The target is an anti-sigma factor antagonist from Actinomycetes, possibly a single domain of the protein. The site is a mostly helical surface with adjoining loops, where hydrophobic side chains lie among polar and charged ones.

Target sequence: MRIRTESGIGHTTVSLAGRFDAHEIGDFRKVVDLLIGPGSATLRLDLSNVVFVDSSALAEMLRSQKAAKAVGGEVILVNVSDPVRIILELTELQQVFTLESRTDPTTTTTTTTTTTTTTTTS

The binder is a nanobody, numbered sequentially along its chain.

Starting sequence: QVQLVESGGGLVQAGGSLRLSCAASGSESIIFLEGWYRQAPGKQRELVAVIFAGGFIFYADSVEGRSTISSDNAKNTVYLQLSSLKPEDTAVYYCNAITFSGGDDADDLSYWGQGTQVTVSS

In silico complex, binder last:
Amino acid sequence: MRIRTESGIGHTTVSLAGRFDAHEIGDFRKVVDLLIGPGSATLRLDLSNVVFVDSSALAEMLRSQKAAKAVGGEVILVNVSDPVRIILELTELQQVFTLESRTDPTTTTTTTTTTTTTTTTS
Amino acid sequence: QVQLVESGGGLVQAGGSLRLSCAASGSESIIFLEGWYRQAPGKQRELVAVIFAGGFIFYADSVEGRSTISSDNAKNTVYLQLSSLKPEDTAVYYCNAITFSGGDDADDLSYWGQGTQVTVSS
Repeated sequence: MRIRTESGIGHTTVSLAGRFDAHEIGDFRKVVDLLIGPGSATLRLDLSNVVFVDSSALAEMLRSQKAAKAVGGEVILVNVSDPVRIILELTELQQVFTLESRTDPTTTTTTTTTTTTTTTTS
Repeated sequence: QVQLVESGGGLVQAGGSLRLSCAASGSESIIFLEGWYRQAPGKQRELVAVIFAGGFIFYADSVEGRSTISSDNAKNTVYLQLSSLKPEDTAVYYCNAITFSGGDDADDLSYWGQGTQVTVSS
């Protein structure tokens, strides 16, 4: 799995590509633990290129959400891929996260120009 | 194929305790996540607690500090201990299990029990 980070104002985007499984937990946790702190606790986790998750990866996402909330932030799931979406729906664990989907008017809304919902405070 | 049977619900006074049980039976499928959810009338089903096969446990904020999830692998049973019960804990409590059937998340199956009623009187 590849991990990329991009800093923004008030948040950091972590982009994952490939298989997110037990072998990847150590590297992912190291990245998250460096990024979560009092001044930058909101993490945008871009999952668009994730083709597989297992139970260890799902548990680590929940651990990261708990860690972020403990310092006043959150983990936001961005562009959740179909493999990840299916497991979140099967477990009903999507309720634990803020999800930004294709219907989010900020970047992927087809032809919506009337009112921009400005909830994308990066 | 997994069958789940909840038990231990009933009427309890506010401030009291209950222990819910979820007995699993069926095929030799590997269960990678088991959890408790609840649904009050007119509300969406919400997470209470989950336990992963690796031992990681996550509690919803609404019950953290008042609940304990545990498992007894010899009995194929998962327990939810609730204490300091409040009238807002009144709901049908459902057990859920997610099986891992082959290393492809498209083959993951979700099983639900029929639910057990918990009623907390004031």

All structures and binding effects here are computed, not measured. Each design is made from, and compared with, the best so far, called the reference.

## Design 1

Do leucine 33 to isoleucine, phenylalanine 58 to asparagine and serine 110 to glutamine leave the nanobody binding better or worse?

Result: Predicted to be far worse. In the reference, Leu33 (CDR1) rests on target Thr91, Phe58 (CDR2) covers target Leu62 and Val96, and Ser110 (CDR3) hydrogen-bonds to the target's Leu90 backbone. The new design cannot be placed reliably. Polar asparagine may suit its hydrophobic patch poorly, but no substitution is isolated.

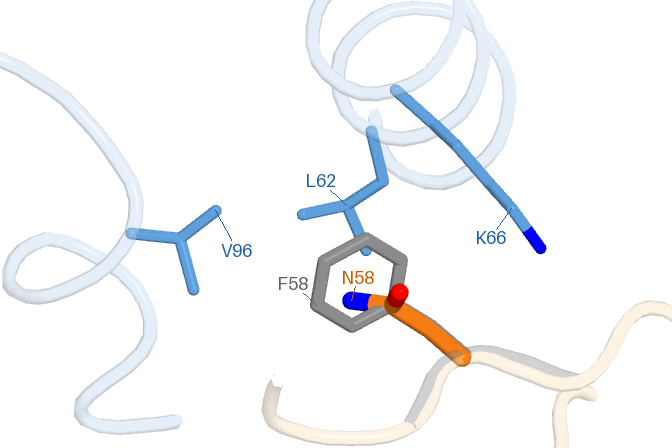
Phenylalanine 58 to asparagine, overlaid on the earlier pose near target Leu62, Lys66 and Val96, with the old side chain gray, the new orange and the target blue. Only one of the repeated predictions is pictured each time, with dashes for its possible hydrogen bonds; the discussion ignores those that don't recur across predictions.

## Design 2

What are phenylalanine 32 to threonine, phenylalanine 58 to leucine and phenylalanine 100 to valine likely to do to binding?

Result: Likely diminish it. Thr32 only grazes target Ser55, where phenylalanine packed. Leu58 still meets target Leu62 and Val96, and position 100 has no stable contact either way. Framework Leu47 also loses target Gln95. The starting nanobody remains the reference.

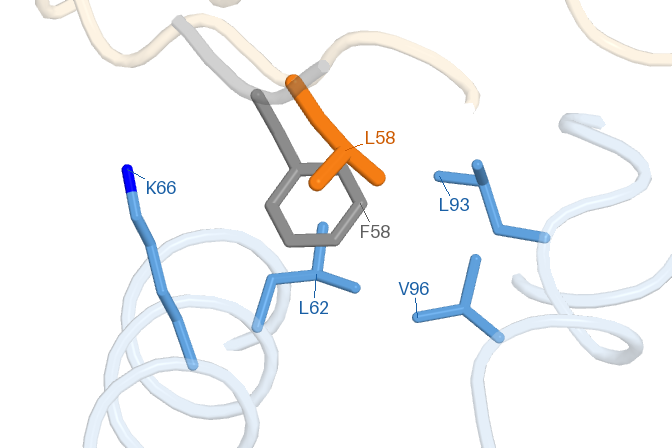
Phenylalanine 58 to leucine, beside target Leu62, Lys66, Leu93 and Val96.

## Design 3

With leucine 33 to glycine, glycine 54 to phenylalanine and aspartate 105 to proline, is binding tightened or loosened?

Result: Greatly tightened, by prediction, and this becomes the reference. Phe54 in CDR2 lies against target Ser55, Ser56 and Ala59, which glycine did not engage. Gly33 gives up target Thr91, and Pro105 brushes target Ile86. The nanobody shifts, bringing its Phe100 onto target Asp54, Ser55 and Ile87 while its Ile98 leaves target Leu90. The added ring and the room freed at 33 may both help, but their effects cannot be separated.

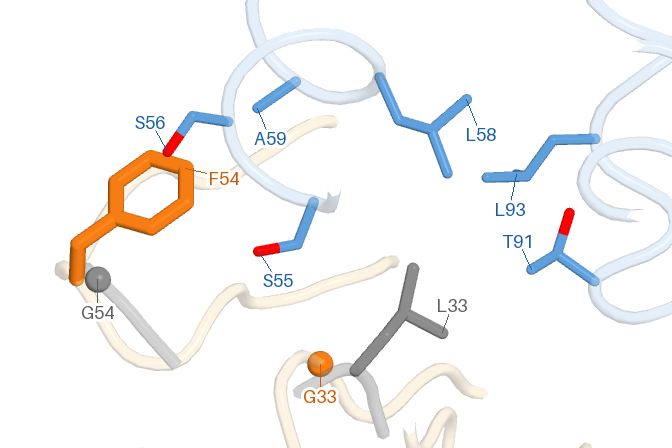
Glycine 54 to phenylalanine and leucine 33 to glycine, with target Ser55, Ser56, Ala59 and Thr91.

## Design 4

How does phenylalanine 52 to proline affect recognition of the target?

Result: Predicted recognition suffers badly. The CDR2 ring spans target Ser55, Leu58, Ala59 and Leu62. Proline meets target Ser55, Ser56 and Ala59 but neither leucine. The pose moves, and despite new backbone hydrogen bonds, binder Phe54 loses its packing on target Ser56 and Ala59. Proline is probably too short to fill this hydrophobic spot.

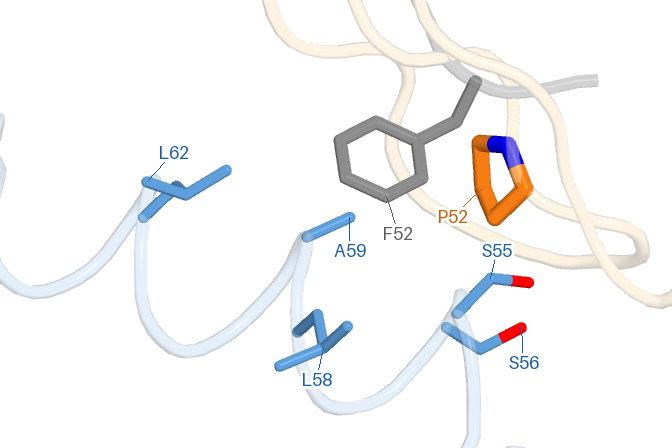
Phenylalanine 52 to proline, among target Ser55, Leu58, Ala59 and Leu62.

## Design 5

Does serine 110 to isoleucine leave the nanobody binding better or worse than the reference?

Result: Better, as modelled, making this the new reference. Isoleucine forfeits the hydrogen bond to the target's Leu90 backbone but packs against both Leu90 and Thr91. Covering their nonpolar surfaces seems worth more than that bond.

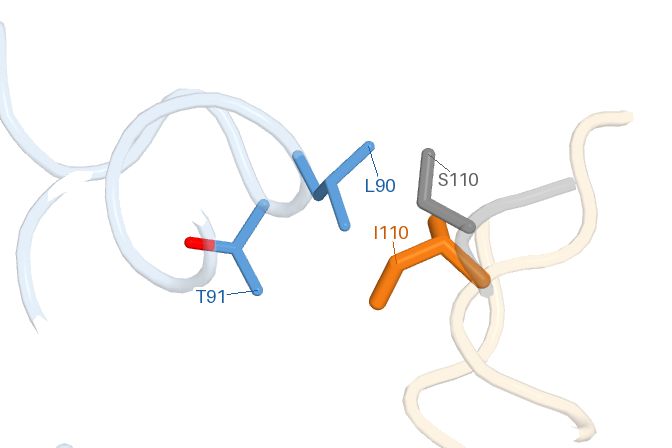
Serine 110 to isoleucine, beside target Leu90 and Thr91.

## Design 6

What is glycine 103 to asparagine likely to do to binding?

Result: Likely nothing, so the reference stands. This CDR3 position goes from skimming the target's Phe52 to resting against it, but a polar amide may gain little from that ring.

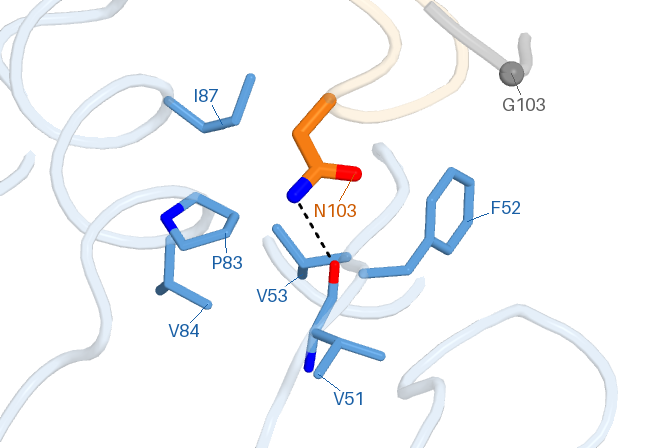
Glycine 103 to asparagine near target Phe52, Val53 and Ile87, with the old binder overlaid on the new pose.

## Design 7

With the binder's phenylalanine 52 to tyrosine, is binding tightened or loosened?

Result: Greatly loosened, by the look of the prediction. The reference ring sits against target Ser55, Ala59 and Leu62, whereas the tyrosine design finds no dependable pose. The spot may offer neither room nor a hydrogen-bond partner for the hydroxyl.

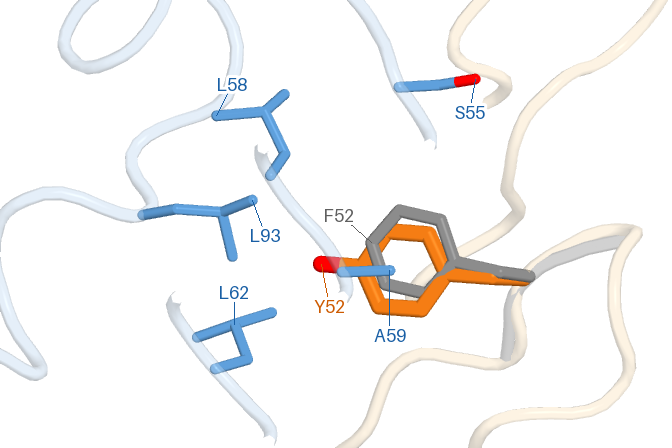
Phenylalanine 52 to tyrosine, overlaid on the earlier pose among target Ser55, Leu58, Ala59 and Leu62.

## Design 8

What effect does isoleucine 98 to leucine have on recognition?

Result: Predicted recognition is essentially the same, and the reference is kept. This CDR3 side chain trades target Thr91 for Ser55, apparently an even exchange between similarly sized hydrophobic residues.

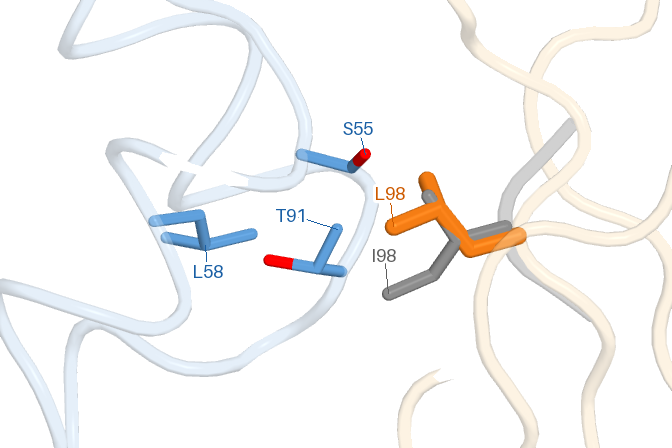
Isoleucine 98 to leucine, with target Ser55, Leu58 and Thr91.

## Design 9

After phenylalanine 32 to glutamine, does the nanobody hold the target better or worse than the reference does?

Result: Predicted to be better, and this design becomes the reference. Both side chains lean on target Ser55, so the contacts do not explain the gain. Glutamine may simply suit this polar neighbour better.

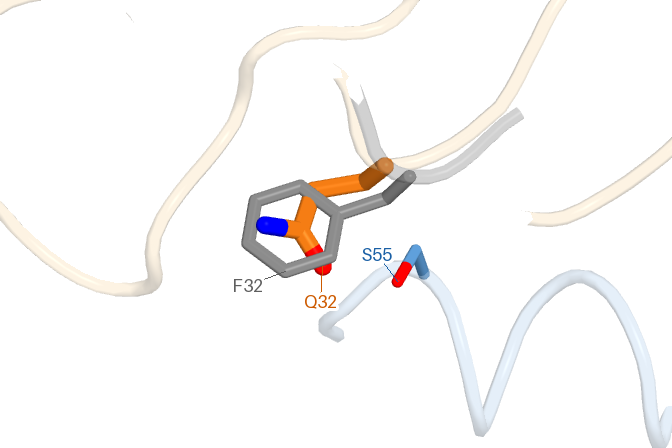
Phenylalanine 32 to glutamine, beside target Ser55.

## Design 10

What is isoleucine 110 to phenylalanine likely to do to binding?

Result: Likely diminish it sharply. The ring keeps target Leu90 and Thr91 and adds Ile87, yet framework Asp61 loses its salt bridge to target Lys69. The extra bulk may unsettle the fit across the interface.

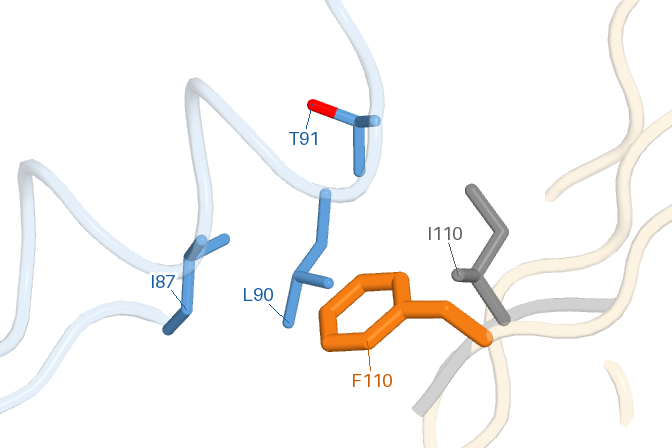
Isoleucine 110 to phenylalanine, against target Ile87, Leu90 and Thr91.

## Design 11

With phenylalanine 56 to threonine, phenylalanine 58 to leucine and isoleucine 110 to proline, is binding tightened or loosened?

Result: Much loosened, according to the model, and no trustworthy pose emerges. In the reference, Phe56 covers target Ala59, Leu62 and Arg63, Phe58 covers target Leu62, Lys66 and Val96, and Ile110 covers target Leu90 and Thr91. Shrinking all of them probably removes too much packing.

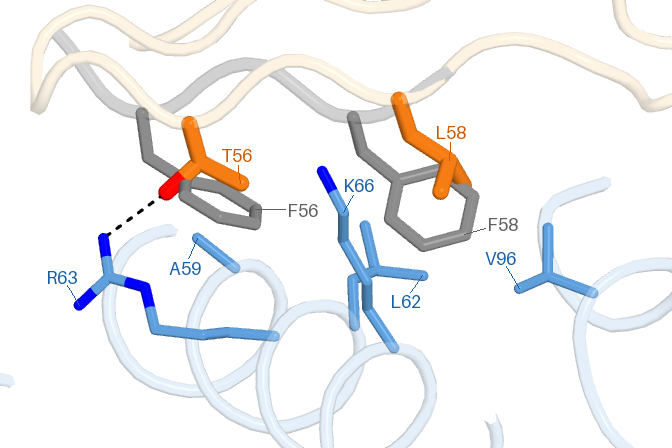
Phenylalanine 58 to leucine and phenylalanine 56 to threonine, with target Ala59, Leu62, Arg63 and Val96.

## Design 12

How does glycine 102 to methionine affect recognition?

Result: Computed recognition looks unchanged, and the reference stays. Glycine only brushes the target's Arg19 and Phe52, and methionine makes no lasting contact, suggesting that this part of CDR3 is peripheral.

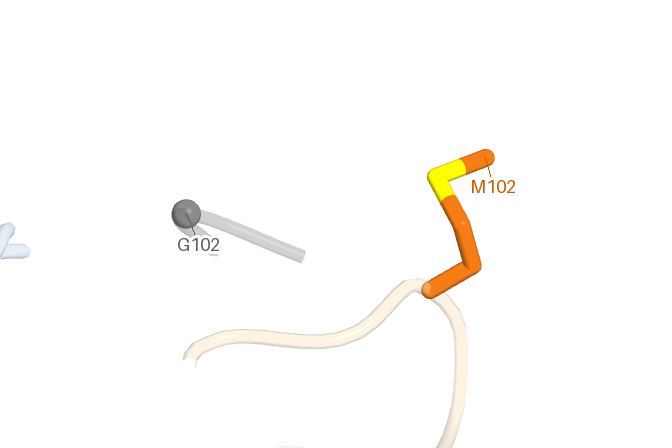
Glycine 102 to methionine, with the old binder overlaid on the new pose and no target residue close enough to draw.

## Design 13

Does phenylalanine 58 to tryptophan leave the nanobody binding the target better or worse?

Result: Worse, by prediction. Tryptophan keeps target Leu62 and Val96 but loses Lys66, and the salt bridge from binder Asp61 to target Lys69 disappears. The larger ring seems to fit less well.

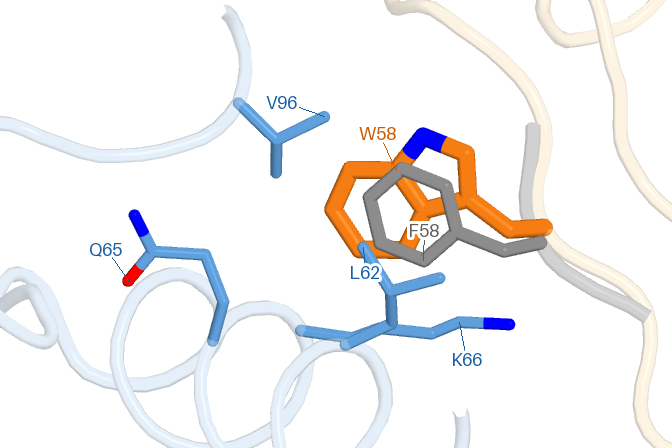
Phenylalanine 58 to tryptophan, among target Leu62, Gln65, Lys66 and Val96.

## Design 14

What is phenylalanine 54 to tyrosine likely to do to binding?

Result: Likely nothing, leaving the reference in place. The ring stays on target Ala59 while letting go of Ser56. This position may be open enough to accommodate a hydroxyl.

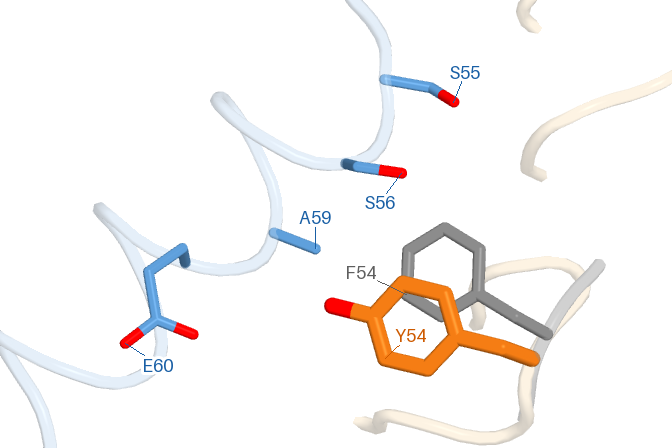
Phenylalanine 54 to tyrosine, near target Ser55, Ser56, Ala59 and Glu60.

## Design 15

With phenylalanine 56 to tyrosine, asparagine 96 to glutamine and isoleucine 110 to arginine, is binding tightened or loosened?

Result: Loosened, as modelled. Tyr56 keeps target Ala59 and Arg63 but not Leu62. Gln96 packs against target Thr91, which asparagine only grazed, and hydrogen-bonds to the target's Leu90 backbone. Binder Glu64 gains a salt bridge to target Lys66. Arg110, however, holds neither target Leu90 nor Thr91, a loss that may outweigh these gains.

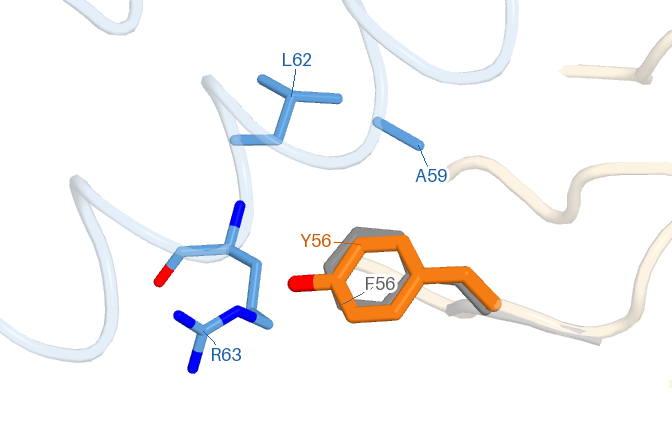
Phenylalanine 56 to tyrosine, with target Ala59, Leu62 and Arg63.

## Design 16

What effect does phenylalanine 56 to tyrosine alone have on recognition?

Result: Predicted recognition is about equal, so the reference holds. The ring again loses target Leu62, while binder Tyr59, Asp61 and Glu64 gain polar links to target Lys66, perhaps compensating. Design 15's setback therefore probably involves position 96 or 110.

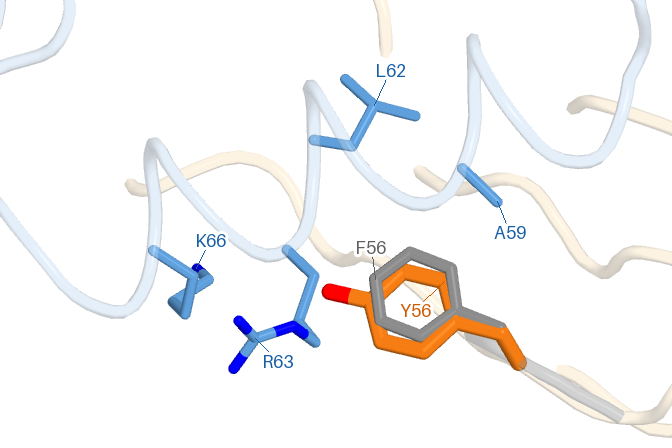
Phenylalanine 56 to tyrosine, beside target Ala59, Leu62, Arg63 and Lys66.

## Design 17

After phenylalanine 58 to tryptophan, isoleucine 98 to asparagine and isoleucine 110 to threonine, does the nanobody bind better or worse than the reference?

Result: Predicted to be far worse. Trp58 again loses target Lys66, and the salt bridge to target Lys69 breaks. Asn98 hydrogen-bonds to target Ser55 and Thr110 keeps target Leu90, but both abandon target Thr91. Framework Tyr37 stops packing on target Glu92. New polar links, including binder Phe100's backbone to target Ser55, apparently cannot replace the lost packing.

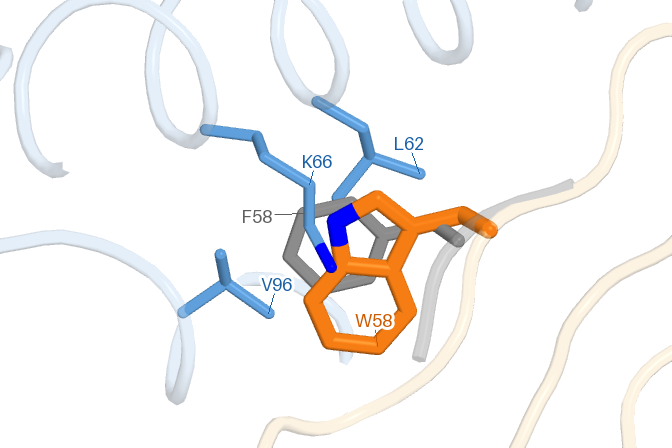
Phenylalanine 58 to tryptophan, with target Leu62, Lys66 and Val96.

## Design 18

What is phenylalanine 100 to asparagine likely to do to binding?

Result: Likely nothing, and the reference is retained. Asparagine gives up the ring's contacts with target Asp54 and Ile87, so these appear dispensable.

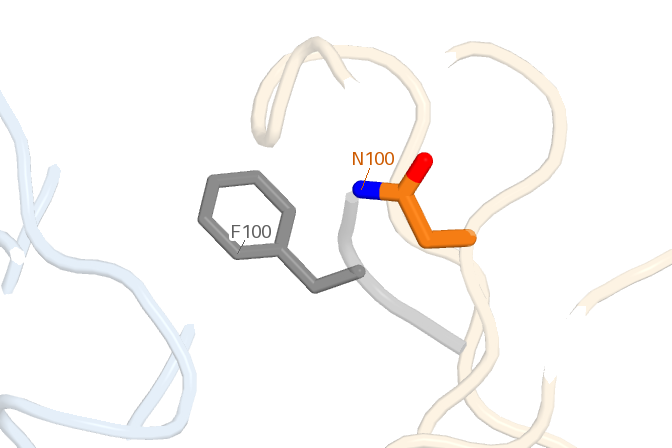
Phenylalanine 100 to asparagine, with the old binder overlaid on the new pose and no target residue near enough to draw.

## What the target wants

Design 9 is the best overall, predicted to bind far better than the start, with a confidently modelled interface. It carries Gln32, Gly33, Phe54, Pro105 and Ile110.

Final sequence: QVQLVESGGGLVQAGGSLRLSCAASGSESIIQGEGWYRQAPGKQRELVAVIFAFGFIFYADSVEGRSTISSDNAKNTVYLQLSSLKPEDTAVYYCNAITFSGGDPADDLIYWGQGTQVTVSS

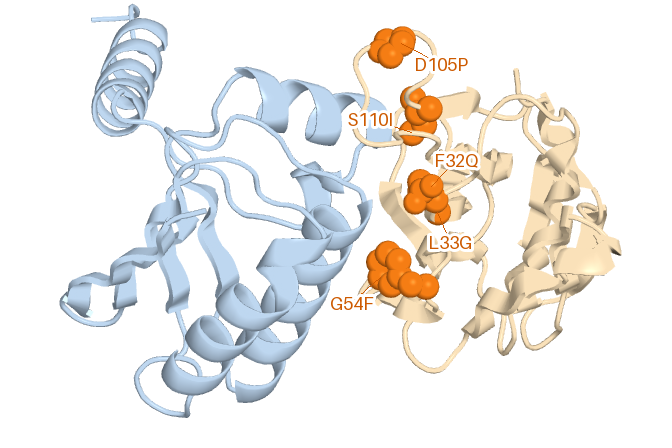
The final complex, with the target pale blue, the binder pale orange and side chains that differ from the start as orange spheres.

The predictions favor aromatic CDR2 residues along the target helix from Ser55 to Lys66. Phenylalanine does best at binder positions 52 and 58, while 54 and 56 also accept tyrosine. Binder position 110 favors isoleucine against target Leu90 and Thr91, 98 takes isoleucine or leucine, and 32 prefers glutamine to phenylalanine. Positions 100, 102 and 103 tolerate the single substitutions tried.

The framework also contributes, though it is never varied: Tyr37, Arg45 and Trp112 engage target Glu92, Leu47 meets target Leu93 and Gln95, and Asp61 pairs with target Lys69.

The predictions argue against proline or tyrosine at binder position 52, tryptophan at 58, phenylalanine at 110, and combinations that trade hydrophobic packing for polar contacts.